# Tuning an antibody Fv against bacterial ribosomal protein uL24

The target was the large ribosomal subunit protein uL24: MKKIRKGDKVKVIAGNDRGREGDVMRVYPNIERIIVKGVGIITRHQRPTQRQREGGIIEREGTIPLSNVLLICPECDRPTRVGFTVLETGEKLRLCKQCGQSFD

The starting Fv was: VH: QVQLVQSGAEVKKPGASVKVSCKASGYTFTDYNIHWVRQAPGQGLEWMGWISTYSGNPNYAQKFQGRVTMTRDTSISTAYMELSRLRSDDTAVYYCARRQNFGDVPGFLGLAYWGQGTLVTVSS VL: DIQMTQSPSSLSASVGDRVTITCRASQSIYGGLNWYQQKPGKAPKLLIYAASRLQSGVPSRFSGSGSGTDFTLTISSLQPEDFATYYCQQDLDRTRTFGQGTKVEIK

The two are predicted to dock like this:
Amino acid sequence: MKKIRKGDKVKVIAGNDRGREGDVMRVYPNIERIIVKGVGIITRHQRPTQRQREGGIIEREGTIPLSNVLLICPECDRPTRVGFTVLETGEKLRLCKQCGQSFD
Amino acid sequence: QVQLVQSGAEVKKPGASVKVSCKASGYTFTDYNIHWVRQAPGQGLEWMGWISTYSGNPNYAQKFQGRVTMTRDTSISTAYMELSRLRSDDTAVYYCARRQNFGDVPGFLGLAYWGQGTLVTVSS
Amino acid sequence: DIQMTQSPSSLSASVGDRVTITCRASQSIYGGLNWYQQKPGKAPKLLIYAASRLQSGVPSRFSGSGSGTDFTLTISSLQPEDFATYYCQQDLDRTRTFGQGTKVEIK
Repeated sequence: MKKIRKGDKVKVIAGNDRGREGDVMRVYPNIERIIVKGVGIITRHQRPTQRQREGGIIEREGTIPLSNVLLICPECDRPTRVGFTVLETGEKLRLCKQCGQSFD
Repeated sequence: QVQLVQSGAEVKKPGASVKVSCKASGYTFTDYNIHWVRQAPGQGLEWMGWISTYSGNPNYAQKFQGRVTMTRDTSISTAYMELSRLRSDDTAVYYCARRQNFGDVPGFLGLAYWGQGTLVTVSS
Repeated sequence: DIQMTQSPSSLSASVGDRVTITCRASQSIYGGLNWYQQKPGKAPKLLIYAASRLQSGVPSRFSGSGSGTDFTLTISSLQPEDFATYYCQQDLDRTRTFGQGTKVEIK
């Protein structure tokens, strides 16, 4: 059961981007890294090509460690550690440890 | 004791705006969202939205998007709901509400604490 | 938005009757359903949360059951103070949709 999923909002709590927030664009669970919109921006110099007559600086999101973020709860809007609720049906939902709300 | 005390009844004309206040006491204001629910005469409950008292970010029901503004002032533990461009069918009792205390039992939580309601009458 | 449909819209019953009210969600809400009681001129009162959990101070004659899309509020032996309107509310989606209500009247 994954604690952080694509589309979640997260807050960066460590590293160069500490304090920034963004939506998770992609999760790489095997290497424990993620891509967060507007976070971990890497800069590349791109040479001029036929299609792009001006070369220049290109910025895009790089990966950051999963351990560097906390989920922002969709209910209470707080950065939180994530637990799980096991329903009587046996189904599991994520649980905000700040406000107690279960969410999918 | 958790208490939510709302501002008094208001009479408005169509096209005006109304701002209802909800003053909280008996708990840490920024720990719980404030929900707004209205009830037209003889009608059911209609959820309007909530505001995070922690961040100040609101979440509005689609029906009210563009007409409602929810805010809060943490220095006086007060939430506000403003509804603009009022119509006669906005006549209703407006409630503020807060979820029950979070405990060790994980799960879903209901709205346990309610204000006394504020009657807003829109008439020409 | 998740639509909540209550049945019936109203009912008449006598003191001591067993009363059953149903609520159906347009999609699964797991156990994310609350029940409220409202008397005329008063704010709603939370009865049941998480489909089946009884709120503190609520008499044990009230019970809730169900999961997924189909939920039931039961009053095992109706009392004079139970004549009111009852609402279900989904608590899964960020929007907190209410059912249209069920009015319980004295027969």

The site ran from an acidic patch at target E75 and D77, beside R78, across the C99–S102 segment to hydrophobic L87, L93 and L95. All structures and binding changes here came from a prediction model's assessment of each interface, not from experiment.

Antibody residues are marked HC (heavy chain) or LC (light chain) and numbered sequentially along each chain; unmarked residues are the target's. Each design was built on and compared with the template, the best sequence so far.

## The edges of the site

The first design was HC N57→K/HC L109→F. HC N57, in CDR-H2, had hydrogen-bonded to D77, while HC L109, in CDR-H3, only grazed C99. Predicted affinity rose, and this became the template. The new ring lay against G100 and Q101, probably covering surface that leucine could not. That may have outweighed the lysine's proximity to like-charged K9 and the loss of the HC R99 salt bridge to E75.

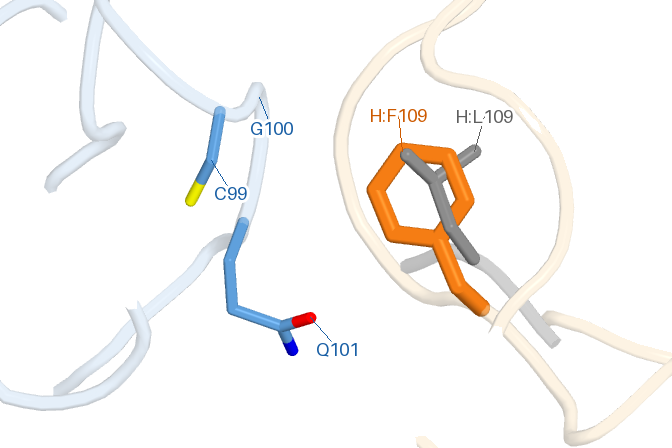
HC L109→F beside target C99, G100 and Q101, with the old side chain gray, the new one orange and the target blue. Each close-up shows one of several predicted models, with close polar atoms joined by dashes; the text follows the consensus of the predictions, so the two can differ.

Next came HC T30→M/HC W50→T. The backbone of HC T30, in CDR-H1, had bonded to R78, and HC W50 had rested against E75. The pair was predicted to be tolerated, without gain, so the template stayed. Methionine kept the backbone bond, while threonine made no lasting contact, suggesting that the tryptophan was dispensable.

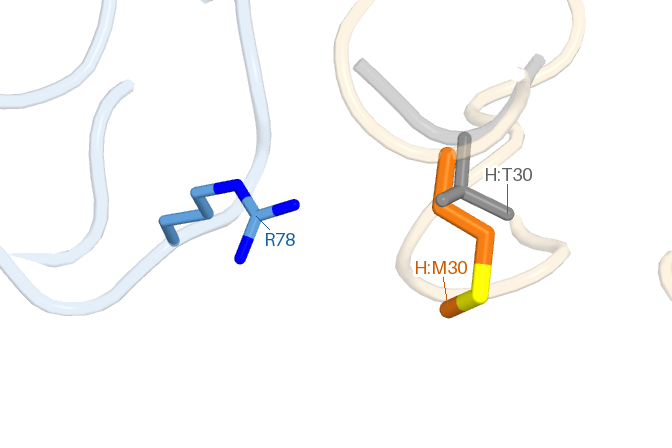
HC T30→M with target R78.

HC S52→A/LC Y30→K replaced a serine touching D77 and a CDR-L1 tyrosine lying on L87 and L93. This was predicted to be advantageous, and both changes entered the template. Alanine made little contact, but HC K57 settled against D77 and the HC G107 backbone gained a bond to Q101. LC K30 still covered both leucines, plausibly because lysine offers a greasy stem with a charged tip suited to the acidic surroundings.

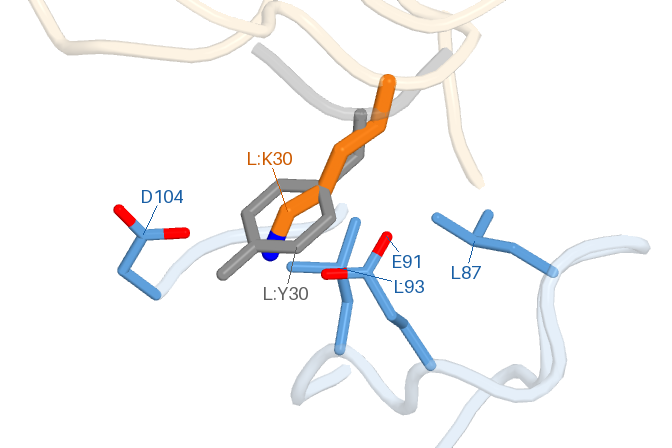
LC Y30→K with target L87, E91, L93 and D104.

## Around R78, C99 and D77

In HC Y54→L/HC F102→Y, the original rings had leaned on R78 and C99, respectively. Predicted affinity fell sharply. Both replacements kept those partners, but HC R99 lost its bond to the C99 backbone and LC D91 sat near like-charged E75. Altered shapes may have shifted the surrounding loops.

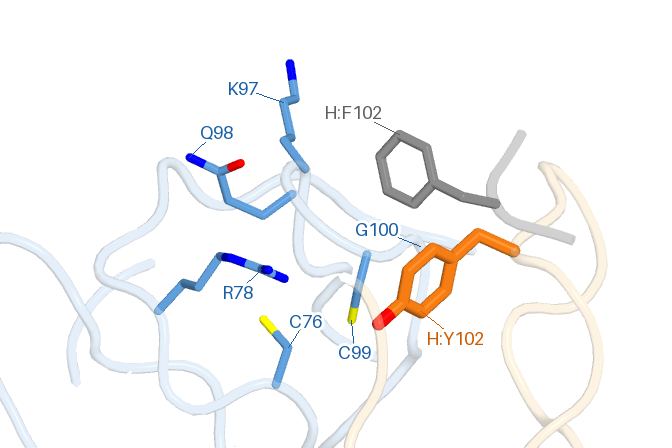
HC F102→Y with target C76, R78 and K97–G100.

HC Y54→V/HC F102→V/HC P106→F changed the same rings plus a proline touching L95 and G100. The combination was predicted to be severely damaging. The model could not place this antibody reliably, so the contacts offered no explanation.

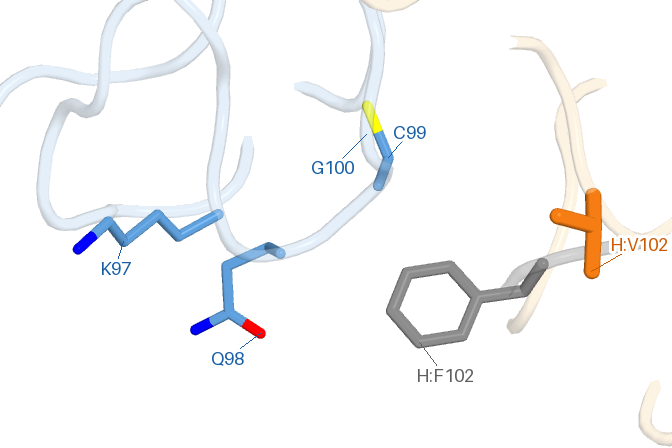
HC F102→V, overlaid on the template's pose, with target K97–G100.

HC S55→N/LC R94→G exchanged a serine bonded to D77 and a CDR-L3 arginine bonded to the P74 backbone. A large drop in predicted affinity followed. Asparagine kept the D77 bond, but glycine scarcely reached the target, and the HC D31 salt bridge to R78 disappeared. Losing the arginine's reach and charge was a plausible cause.

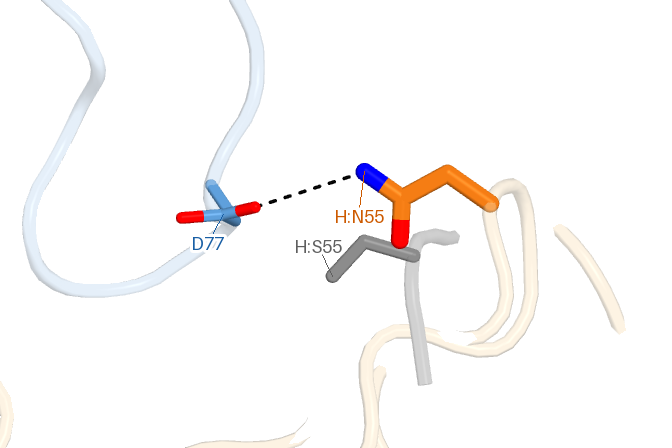
HC S55→N with target D77.

HC Y54→H/HC F102→M/LC D91→S altered the rings on R78 and C99 together with an aspartate bonded to Q101. Predicted affinity again fell steeply. All three partners stayed in contact, the serine bonding through its backbone, but the HC G107 bond to Q101 vanished. The modest contact changes did not explain so large a loss.

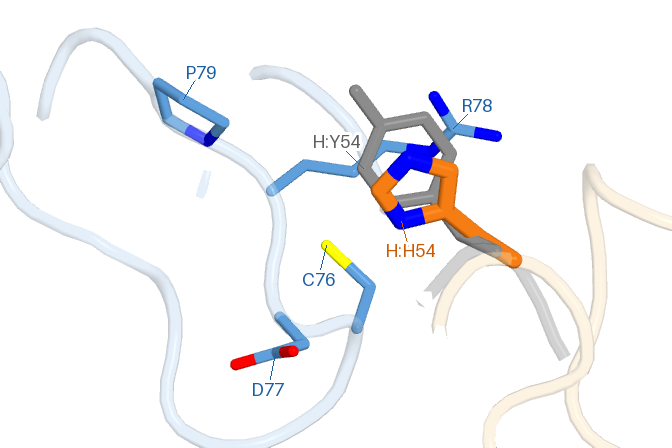
HC Y54→H with target C76–P79.

## The CDR3 loops and their neighbors

LC K30→V/LC R96→M removed the lysine on L87 and L93 and an arginine salt-bridged to E75. The prediction was strongly unfavorable. No dependable binding pose emerged, although leaving E75 without its charged partner could have contributed.

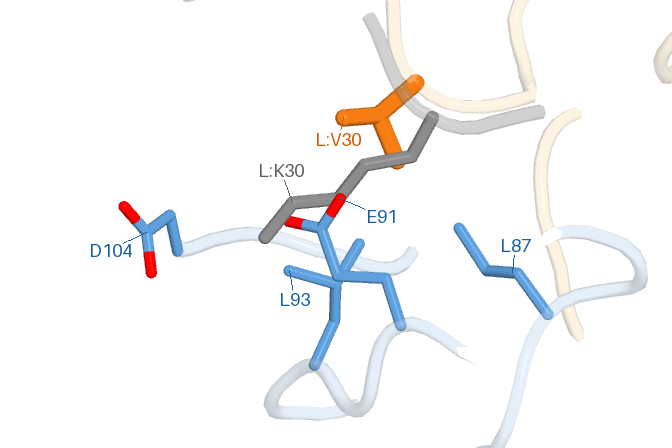
LC K30→V with target L87, E91, L93 and D104.

HC P106→Y/LC R96→L replaced that arginine again, along with the proline on L95 and G100. These changes were predicted to be highly damaging. Tyrosine merely brushed G100, and leucine found no stable partner. Neither uncharged replacement at LC 96 could form a salt bridge, which suggested that the charge mattered, though neither was tested alone.

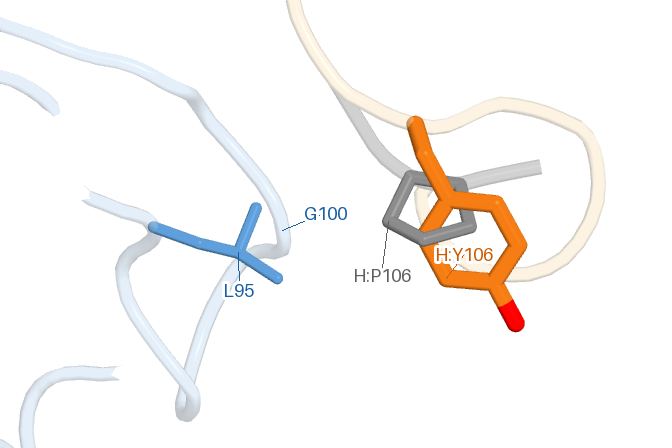
HC P106→Y with target L95 and G100.

HC T30→Y/HC F109→Y/LC D91→H involved the backbone bond to R78, the ring on G100 and Q101, and the hydrogen bond to Q101. Predicted affinity fell. HC Y109 added a bond to the G100 backbone and histidine retained the Q101 bond, but HC Y30 hardly met R78 and HC P106 left G100. The extra bond apparently did not compensate.

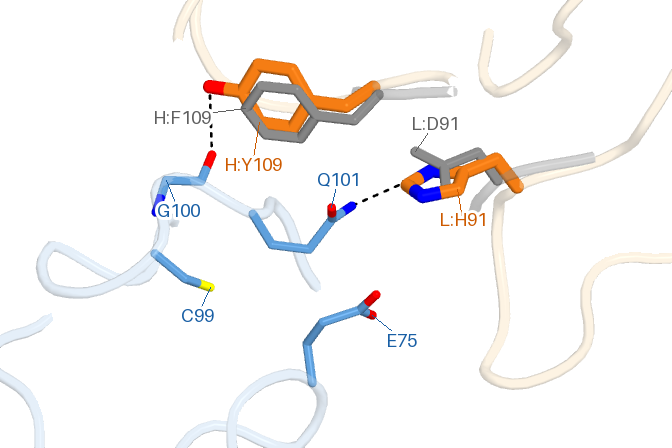
HC F109→Y/LC D91→H with target E75 and C99–Q101.

Before HC G107→A/HC F108→W/LC K30→N, the glycine's backbone had bonded to G100, Q101 and S102, the phenylalanine had touched L93 and S102, and the lysine had covered L87 and L93. Predicted affinity dropped heavily. Alanine lost the backbone bonds, and both other replacements touched L87 but not L93. Added bulk may have kept CDR-H3 from lying close to the target.

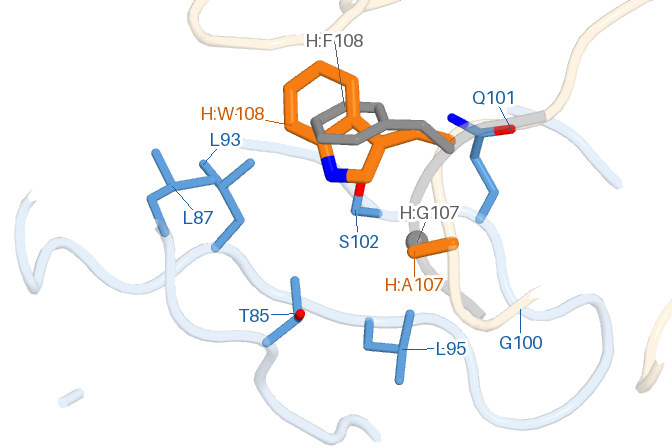
HC G107→A/HC F108→W with target T85, L87, L93, L95 and G100–S102.

HC N33→L/LC D91→Y changed residues that hydrogen-bonded to the E75 backbone and to Q101, respectively. The predicted damage was severe. The complex was too uncertain to interpret, though leucine's side chain could not have supplied asparagine's bond.

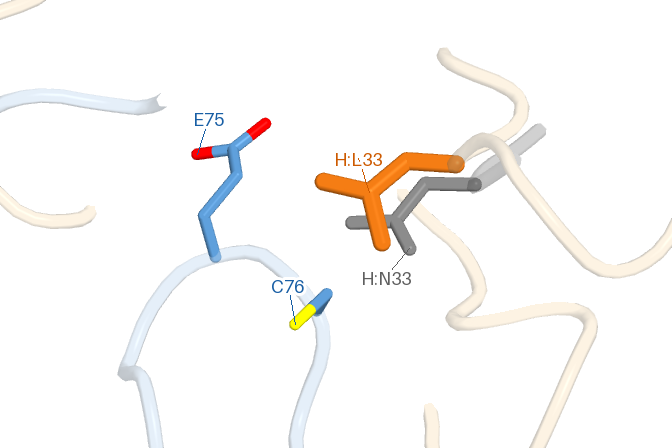
HC N33→L with target E75 and C76.

HC Y54→R/HC G107→P/HC F109→L altered the ring on R78, the glycine bonded along G100–S102, and the ring on G100 and Q101. Predicted affinity plunged. With no trustworthy pose, only general chemistry offered clues: proline lacks a backbone NH, and arginine could repel R78.

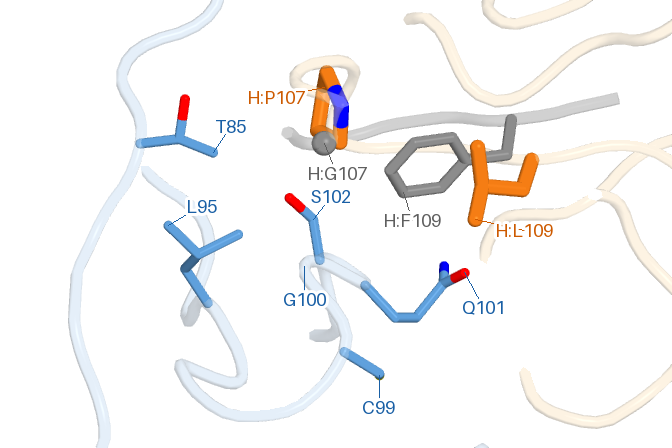
HC G107→P/HC F109→L with target T85, L95 and C99–S102.

## R78, the leucines and the acidic patch

HC T30→D/HC Y54→Q changed two partners of R78, one bonded through its backbone and one lying against it. The pair was predicted to be very damaging. Both still met R78, and glutamine even added a hydrogen bond, while HC G107 lost its bond to Q101. Tyrosine's broad face may have suited arginine best, but every replacement of it came with other changes.

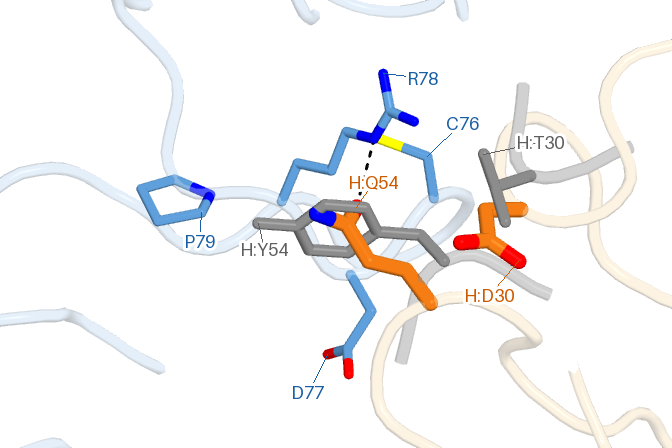
HC T30→D/HC Y54→Q with target C76–P79.

HC F108→Y/LC R94→P replaced the ring on L93 and S102 and the arginine bonded to P74. Predicted affinity declined steeply. Tyrosine touched L87 and L93 but left S102, while proline made no persistent contact. As with glycine earlier, losing the long, basic side chain at LC 94 was a likely contributor.

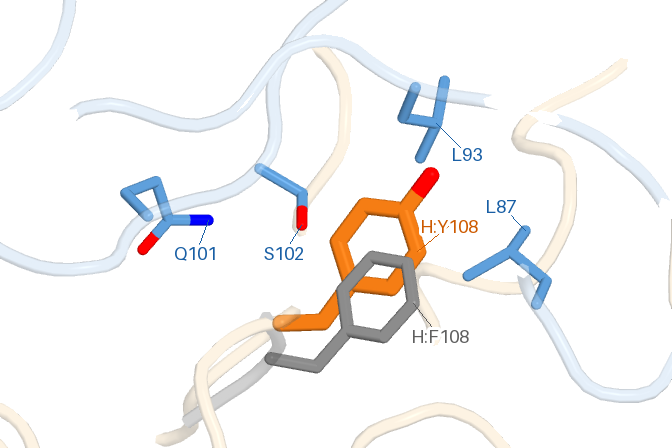
HC F108→Y with target L87, L93, Q101 and S102.

HC A52→T/HC G107→T/HC F108→L changed an alanine skimming E75–D77, the glycine bonded along G100–S102, and the ring on L93 and S102. This was predicted to be damaging. HC T52 bonded to the E75 backbone and touched C76, and leucine reached L87, L93 and S102. HC T107, however, bonded only to S102, again suggesting that glycine fitted this segment best.

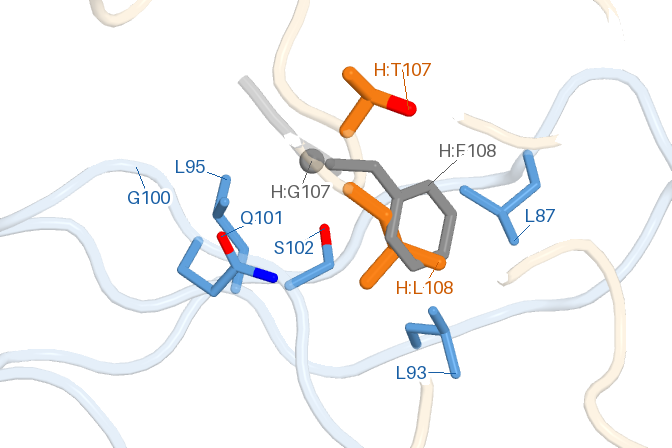
HC G107→T/HC F108→L with target L87, L93, L95 and G100–S102.

HC W50→N/HC S55→R/LC D93→S replaced the tryptophan on E75, the serine bonded to D77, and an aspartate with no regular target contact. Predicted affinity rose, making this the template. HC R55 formed salt bridges with E21 and D77 and bonded to the D77 backbone, probably outweighing its closeness to K9. Asparagine only grazed E75 and LC S93 remained free, but LC R94 gained a salt bridge to E75, perhaps helped by losing its acidic neighbor.

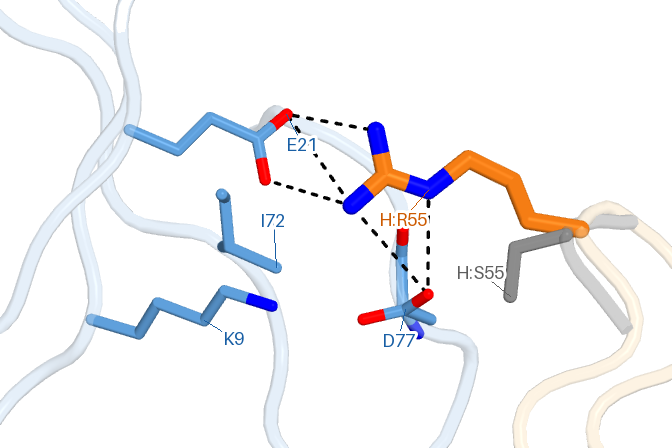
HC S55→R with target K9, E21, I72 and D77.

## The whole interface

That design was the best overall, with a confidently modelled interface and predicted affinity far above the start. It carried HC W50→N/HC S52→A/HC S55→R/HC N57→K/HC L109→F/LC Y30→K/LC D93→S.

Its sequence was: VH: QVQLVQSGAEVKKPGASVKVSCKASGYTFTDYNIHWVRQAPGQGLEWMGNIATYRGKPNYAQKFQGRVTMTRDTSISTAYMELSRLRSDDTAVYYCARRQNFGDVPGFFGLAYWGQGTLVTVSS VL: DIQMTQSPSSLSASVGDRVTITCRASQSIKGGLNWYQQKPGKAPKLLIYAASRLQSGVPSRFSGSGSGTDFTLTISSLQPEDFATYYCQQDLSRTRTFGQGTKVEIK

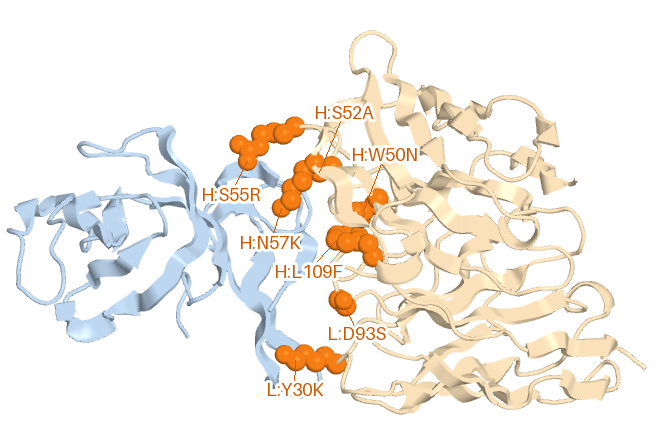
The final complex, with the target pale blue, the antibody pale orange and the changed side chains as orange spheres.

Because changes always came in groups, preferences at single positions remained inferences. The predictions favored long, basic side chains facing the target's acids: HC R55 at E21 and D77, HC K57 beside D77, LC R94 and LC R96 at E75, and LC K30 lying across L87 and L93 to reach D104. They also favored aromatic rings at HC 54 against R78, HC 102 and HC 109 along C99–Q101, and HC 108 on L93. Glycine at HC 107 supplied close backbone bonding, supported by polar contacts from HC D31 to R78, HC N33 to E75, HC R99 to C99 and LC D91 to Q101.

A large ring was unnecessary at HC 50. The changes to avoid, by these predictions, were removing the CDR-L3 arginines, adding bulk at HC 106 or HC 107, and replacing HC Y54, HC F102 or HC F108, even with residues that seemed to keep the same contacts.